# Fitting a helical minibinder to the repressor MprA

The site addressed here on the transcriptional repressor MprA, from Pseudomonadota, posed a problem of mixed chemistry. Its largely helical surface set phenylalanine, leucine, valine and methionine close to arginines and acidic residues. A binder to such a surface has to cover nonpolar groups without leaving charges cut off from both water and a partner. All structures and binding outcomes described here were computed, and none was measured.

Target sequence: MDGTVMVRLLRICGAGLNDFFEPVFRSAGLSEHSFHVLCLLTASEHGTASPSELSEMVGTSRSNMTRILEELRRDGWIERAVTSHDGRRHEISVTSSGRSKVRATVPLIAEPIRRAFSDLEPEEFAVLGKLIRRLVLSFDKGAISIEAAA

Starting sequence of the 94-residue minibinder: SFFDEEDVEALLRELVEAARDVDIEDEDDAADFVTDFLEDADDEDAAEQLMEDREQLGRFLYEALEEGEDEDDIVEYVLFEYLILQLMRGFRRR

The starting binder met the target with its third and fourth helices. A script chose the substitutions, and each variant was compared with the best design up to that point, called the parent. Every substitution was in the binder.

## The adjoining faces of helices 3 and 4

Arg59→Thr + Asp73→Tyr was inferior to the starting design by the score. On helix 3, Arg59 had hydrogen-bonded to the backbone of target Thr42 and Ser44, while Asp73 on helix 4 had rested against target Pro107. Threonine was probably too short to reach that backbone, but the variant could not be placed reliably, and neither substitution was tested alone.

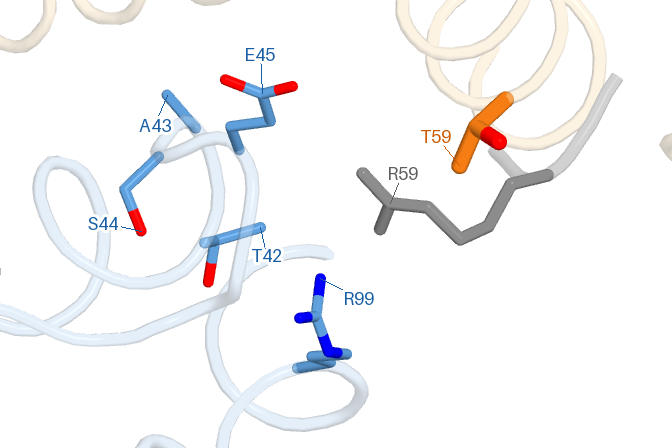
Arg59→Thr near target Thr42, Ser44 and Arg99, with the old side chain in gray, the new one in orange and target residues in blue. Only one of the repeated predictions is pictured each time, with dashes for its possible hydrogen bonds; only those that persist from model to model count as bonds in the text.

Leu87→Phe was computed to be favorable and became the parent. The leucine, on helix 4, had only grazed target Ser145, whereas the phenylalanine lay against target Leu40. The binder also shifted: its Phe80 reached target Ile109 and its Glu76 paired with target Arg114, although its Met88 left target Ala43 and its Phe91 left target Ile144. The larger ring plausibly extended the nonpolar interface, with the repositioning perhaps contributing too.

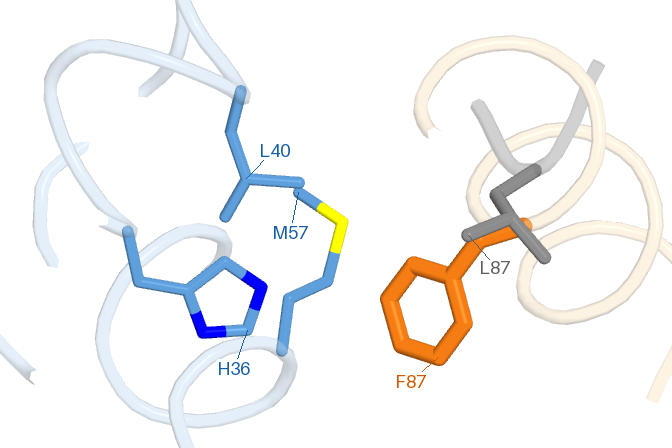
Leu87→Phe beside target His36, Leu40 and Met57.

With Glu63→Tyr, the modelled interface deteriorated. The glutamate on helix 3 had formed a salt bridge with target Arg99, and tyrosine kept the contact without the charge pairing. Binder Glu76 also lost its bridge to target Arg114. A new hydrogen bond from binder Glu81 to target Thr42 apparently did not make up for these losses.

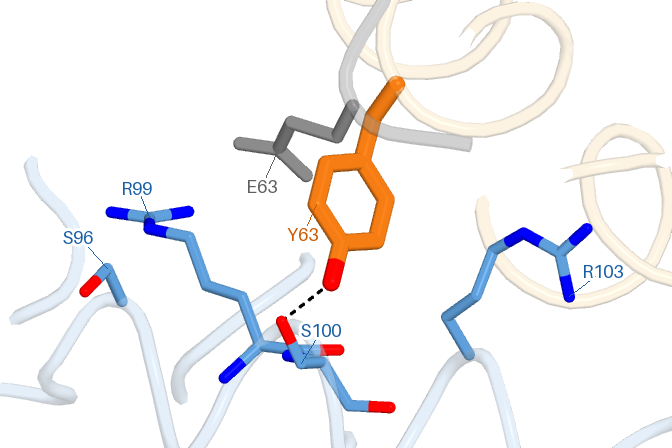
Glu63→Tyr with target Ser96, Arg99, Ser100 and Arg103.

Phe80→Glu was far inferior by the score. From the middle of helix 4, the phenylalanine had nestled among target Phe35, Cys39, Val106 and Ile109, and with glutamate no dependable binding arrangement emerged. A carboxylate is costly to strip of water, and these neighbors offered no opposite charge, which likely compounded the loss of the ring.

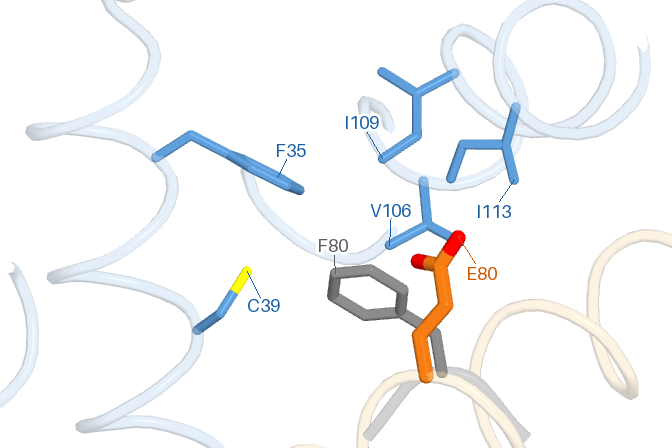
Phe80→Glu, with the variant laid onto the parent's pose, among target Phe35, Cys39, Val106 and Ile109.

Phe60→Leu + Gln86→Tyr was computed to be unfavorable. Phe60 on helix 3 had covered target Ala43, and Gln86 on helix 4 had just brushed target Arg133. Leucine might have covered the alanine less well, or tyrosine might have fitted poorly, but the variant's position was too uncertain to tell.

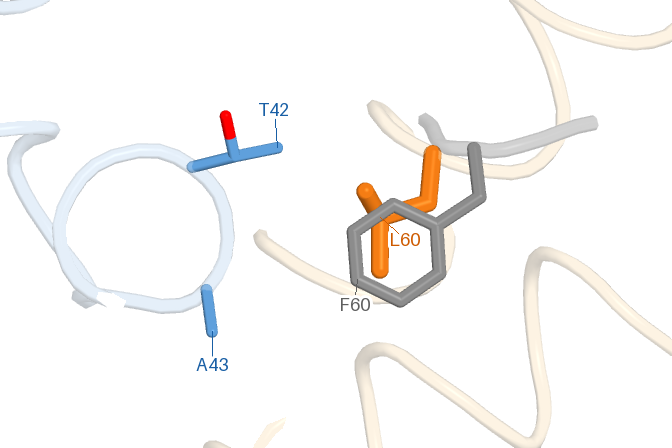
Phe60→Leu next to target Thr42 and Ala43.

## Around target Thr42 and Ala43

With Glu81→Leu + Met88→Ile, the modelled interface improved greatly, and both helix 4 substitutions were carried forward. Leu81 lay against target Thr42 as the glutamate had, presumably without the cost of partly burying a charge. Ile88 kept the methionine's contacts with target Leu40 and Ser44 and exchanged target Met57 for Ala43. Binder Arg59 also no longer sat close to the like charge of target Arg99. Because the substitutions came together, the gain belonged to the pair.

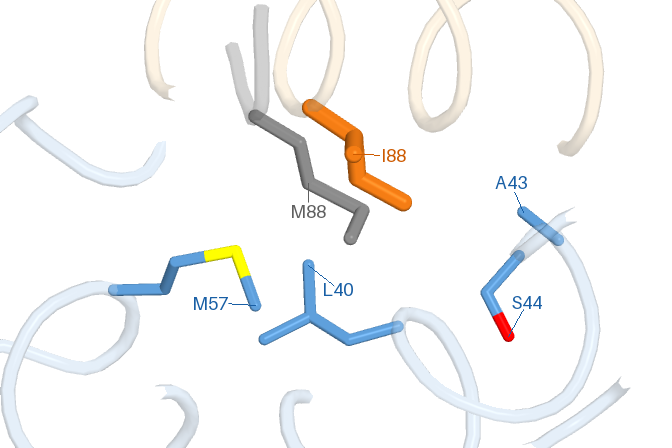
Met88→Ile with target Leu40, Ala43, Ser44 and Met57.

Tyr77→Lys was computed to be strongly unfavorable. The tyrosine on helix 4 had leaned on target Val102 and Arg103, and the lysine variant had no well-defined placement. Lysine probably did harm both by removing a broad aromatic surface and by bringing a positive charge toward the arginine.

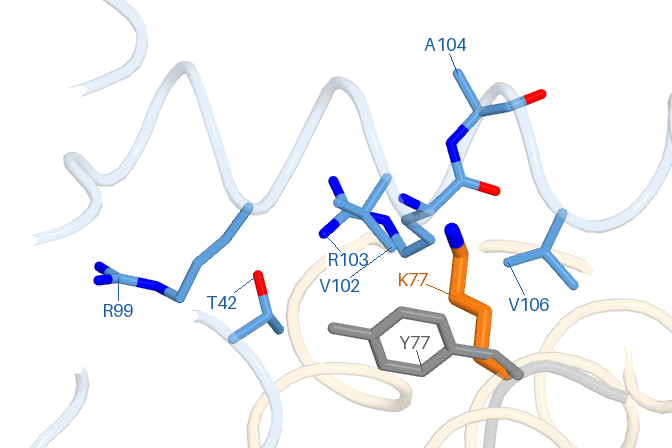
Tyr77→Lys, with the variant superimposed on the parent's pose, near target Val102, Arg103 and Val106.

By the score, Gln56→Leu + Ile84→Gly was far inferior. On helix 3, Gln56 had touched target Glu45, while leucine only skimmed target Ala43 and Ser44. On helix 4, Ile84 had covered target Cys39, Leu40 and Ala43, where glycine made no lasting contact. The binder shifted, separating its Glu63, Phe87 and Ile88 from target Arg99, Leu40 and Ala43, respectively. Glycine may have left a gap and loosened the helix, although its effect was not isolated.

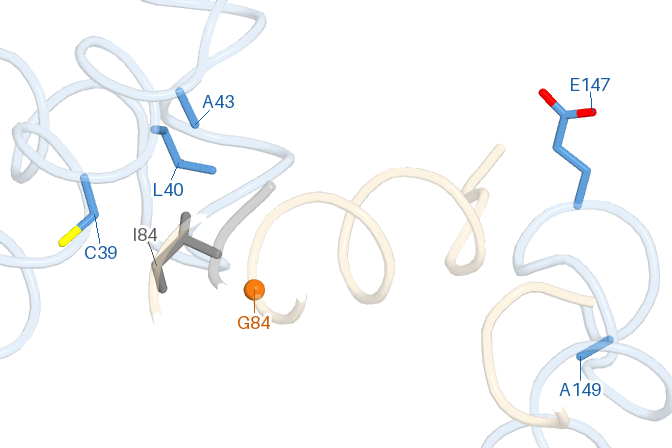
Ile84→Gly opposite target Cys39, Leu40 and Ala43.

## The binder's C-terminal end and the charged rim

Leu85→Phe + Arg94→Trp left the score about the same, and the parent was kept. Position 85 on helix 4 scarcely reached target Ala43 with either side chain. In the terminal loop, tryptophan gave up the arginine's salt bridge with target Glu56 and settled against target Arg133, Val136 and Leu137. Elsewhere, binder Gln56 moved from target Glu45 to the backbone of target Ser44, and the backbone of binder Ala64 hydrogen-bonded to target Arg103. Gains and losses may have roughly cancelled.

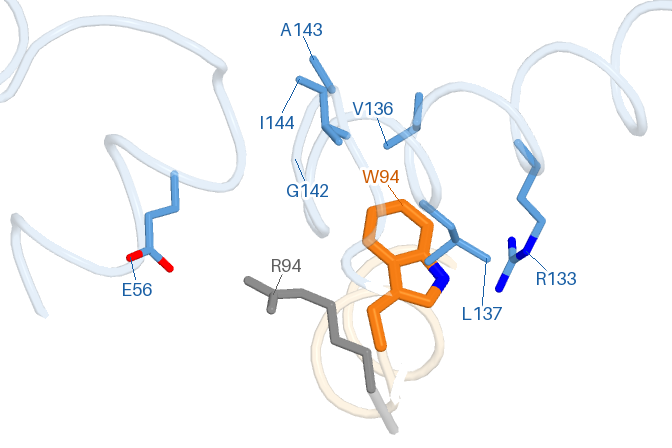
Arg94→Trp with target Glu56, Arg133, Val136 and Leu137.

Leu81→Glu + Phe91→Tyr made the modelled interface deteriorate sharply. Near the end of helix 4, Tyr91 kept the ring's contacts with target Glu56 and Met57, reached target Glu53 and added a hydrogen bond to target Glu56. Glu81 still lay on target Thr42, but binder Arg59 was again close to target Arg99. The restored charge at position 81 seemed the likelier cause, since it undid part of an earlier favorable pair.

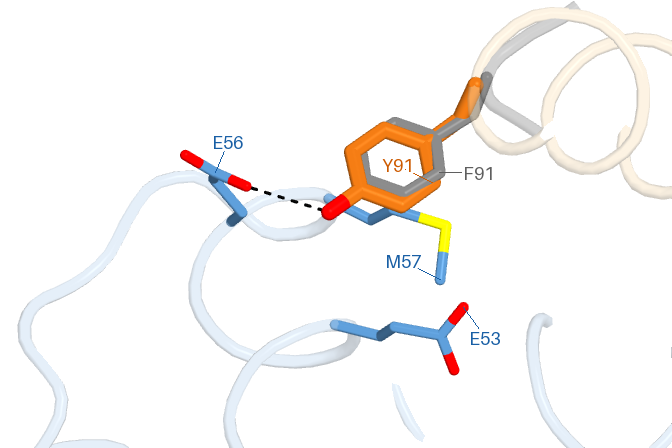
Phe91→Tyr, with the parent laid onto the variant's pose, beside target Glu53, Glu56 and Met57.

Glu67→Gln was computed to be roughly neutral and was not retained. The amide on helix 3 stayed against target Arg103 but could not preserve the salt bridge. Meanwhile, target Glu45 gained both a partner in binder Arg89 and a like-charged neighbor in binder Asp53. The bridge at position 67 may have been worth little, as is common when water competes for both charges.

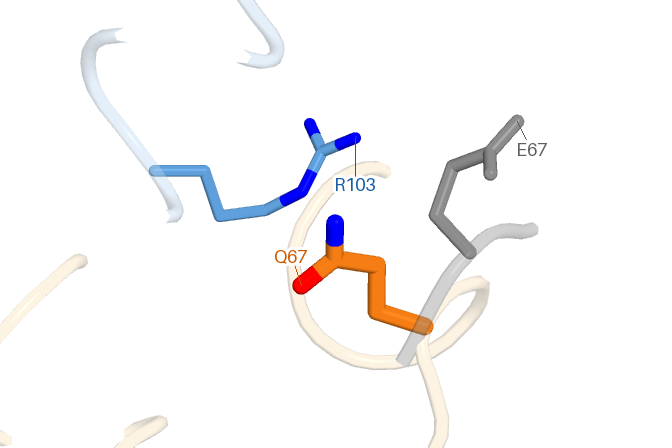
Glu67→Gln facing target Arg103.

Gly90→Glu was superior by the score and became the parent. Glycine had made no persistent contact from this late turn of helix 4, whereas glutamate lay along target Arg133 and formed a salt bridge with it. Binder Ile84 lost touch with target Cys39. The new charge pair was a plausible source of the gain, and replacing glycine may also have steadied the helix.

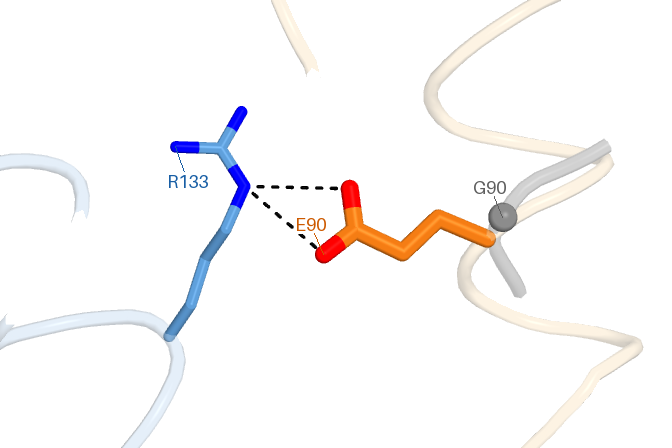
Gly90→Glu alongside target Arg133.

## The center of helix 4 and the periphery

With Leu83→Met + Ile84→Asn, the score hardly moved, and the parent stayed. Neither side chain at position 83 engaged the target consistently. Ile84 had pressed on target Leu40 and Ala43, which asparagine only brushed, and binder Phe80 lost contact with target Ile109. These thinner contacts did not explain the unchanged score. The result suggested that position 84 did not strictly need a nonpolar side chain.

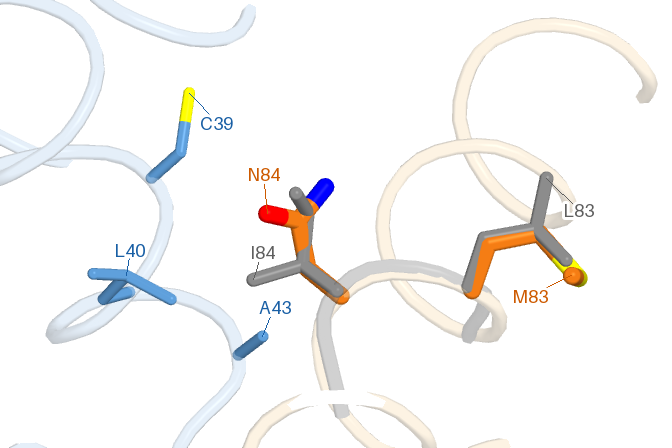
Leu83→Met + Ile84→Asn with target Cys39, Leu40 and Ala43.

Glu67→Ala + Phe91→Tyr came out about level with the parent and was not adopted. Alanine touched target Arg103 without a salt bridge, and tyrosine met target Glu56 and Met57 as phenylalanine had. This again suggested that the charge at position 67 was dispensable. It also pointed toward Leu81→Glu as the harmful member of the earlier pair that included Phe91→Tyr.

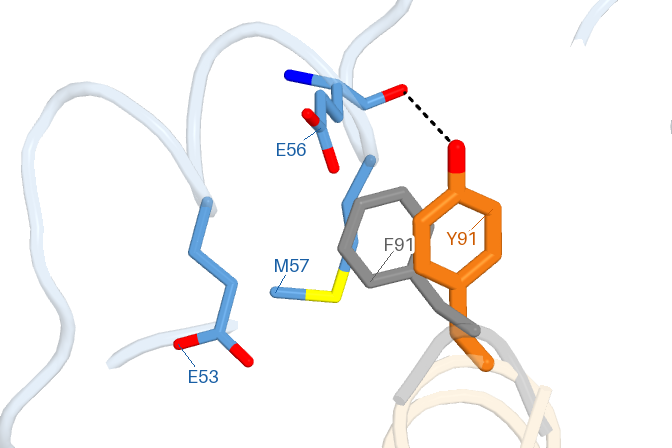
Phe91→Tyr near target Glu53, Glu56 and Met57.

Phe2→Met made no appreciable difference to the score, so the parent stood. Neither residue held any regular contact with the target from the binder's N-terminal loop, which was consistent with that outcome.

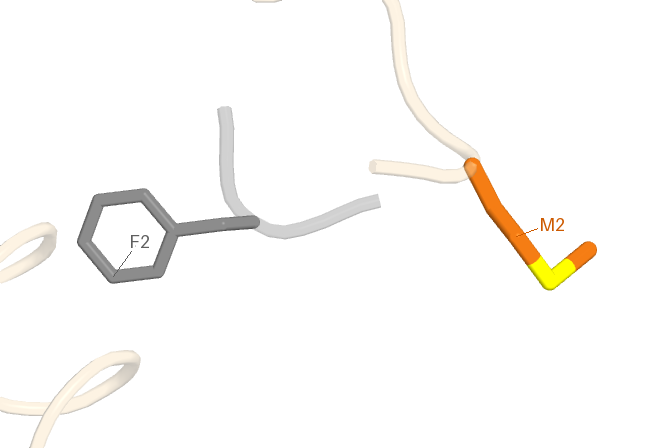
Phe2→Met, with the parent laid onto the variant's pose and no target residue near enough to be drawn.

Phe80→Leu was computed to be unfavorable. Where the ring had spanned target Phe35, Cys39, Val106 and Ile109, leucine reached only Phe35. Binder Asp73 and Ile84 picked up contacts with target Pro107 and Cys39, while binder Glu90 and Arg94 lost their packing against target Arg133 and Leu137. Nonpolar character alone seemed insufficient here, with the ring's size and shape probably needed to span the patch.

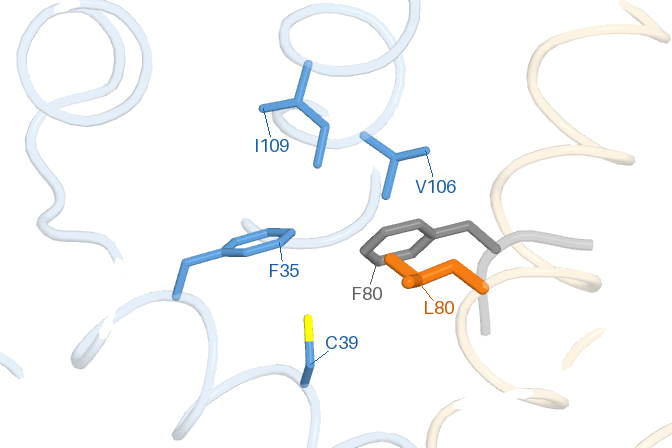
Phe80→Leu among target Phe35, Cys39, Val106 and Ile109.

After Glu67→Asp, the modelled interface was about as good as before, and the parent was retained. The shorter acid preserved both the contact and the salt bridge with target Arg103, and binder Ile84 regained target Cys39. Taken with the glutamine and alanine variants, this implied that neither length nor negative charge mattered much at position 67.

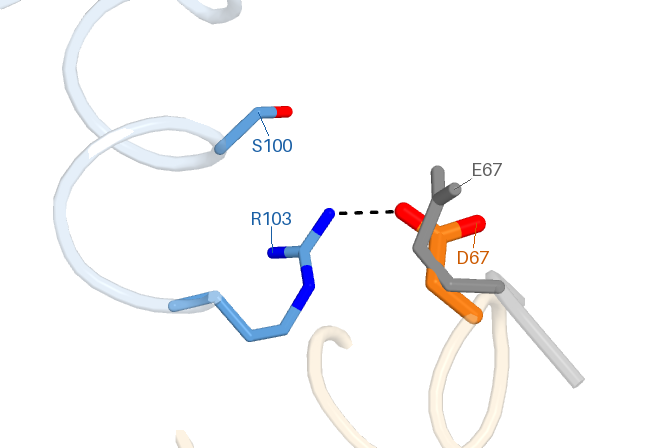
Glu67→Asp with target Ser100 and Arg103.

## The interface as a whole

The best design carried Glu81→Leu + Leu87→Phe + Met88→Ile + Gly90→Glu, all on helix 4. It was far superior to the starting design by the score, and its interface was predicted with confidence.

Final sequence: SFFDEEDVEALLRELVEAARDVDIEDEDDAADFVTDFLEDADDEDAAEQLMEDREQLGRFLYEALEEGEDEDDIVEYVLFLYLILQFIREFRRR

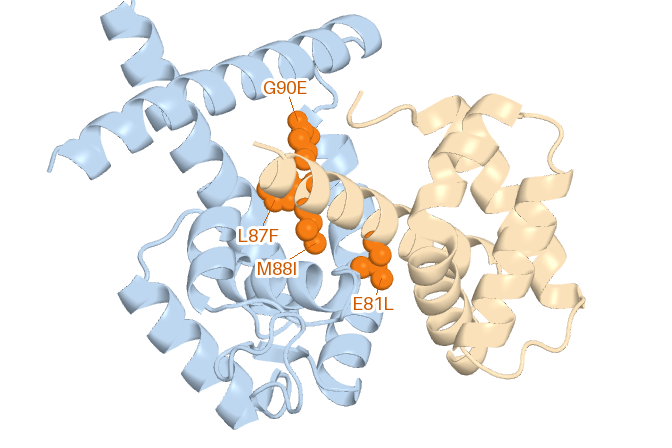
The whole final complex, with the target in pale blue, the binder in pale orange and the side chains that differ from the start as orange spheres.

The predictions favored a binder built around a largely nonpolar face on helix 4. They preferred phenylalanine at position 80, against target Phe35, Cys39, Val106 and Ile109, tyrosine over lysine at 77, beside target Arg103, and phenylalanine over leucine at 87, against target Leu40 and Met57. Binder Leu81 and Ile88 were favored as a pair, covering target Leu40, Thr42, Ala43 and Ser44.

Around that face, the predictions favored glutamates at binder positions 63 and 90, paired with target Arg99 and Arg133. Position 67 tolerated every replacement tried, so a visible salt bridge was not always an important one. The changes to avoid for predicted binding were an acid or a smaller side chain at 80, lysine at 77 and tyrosine in place of the acid at 63. On the less direct evidence of paired substitutions, the predictions also disfavored glutamate at 81 and glycine at 84.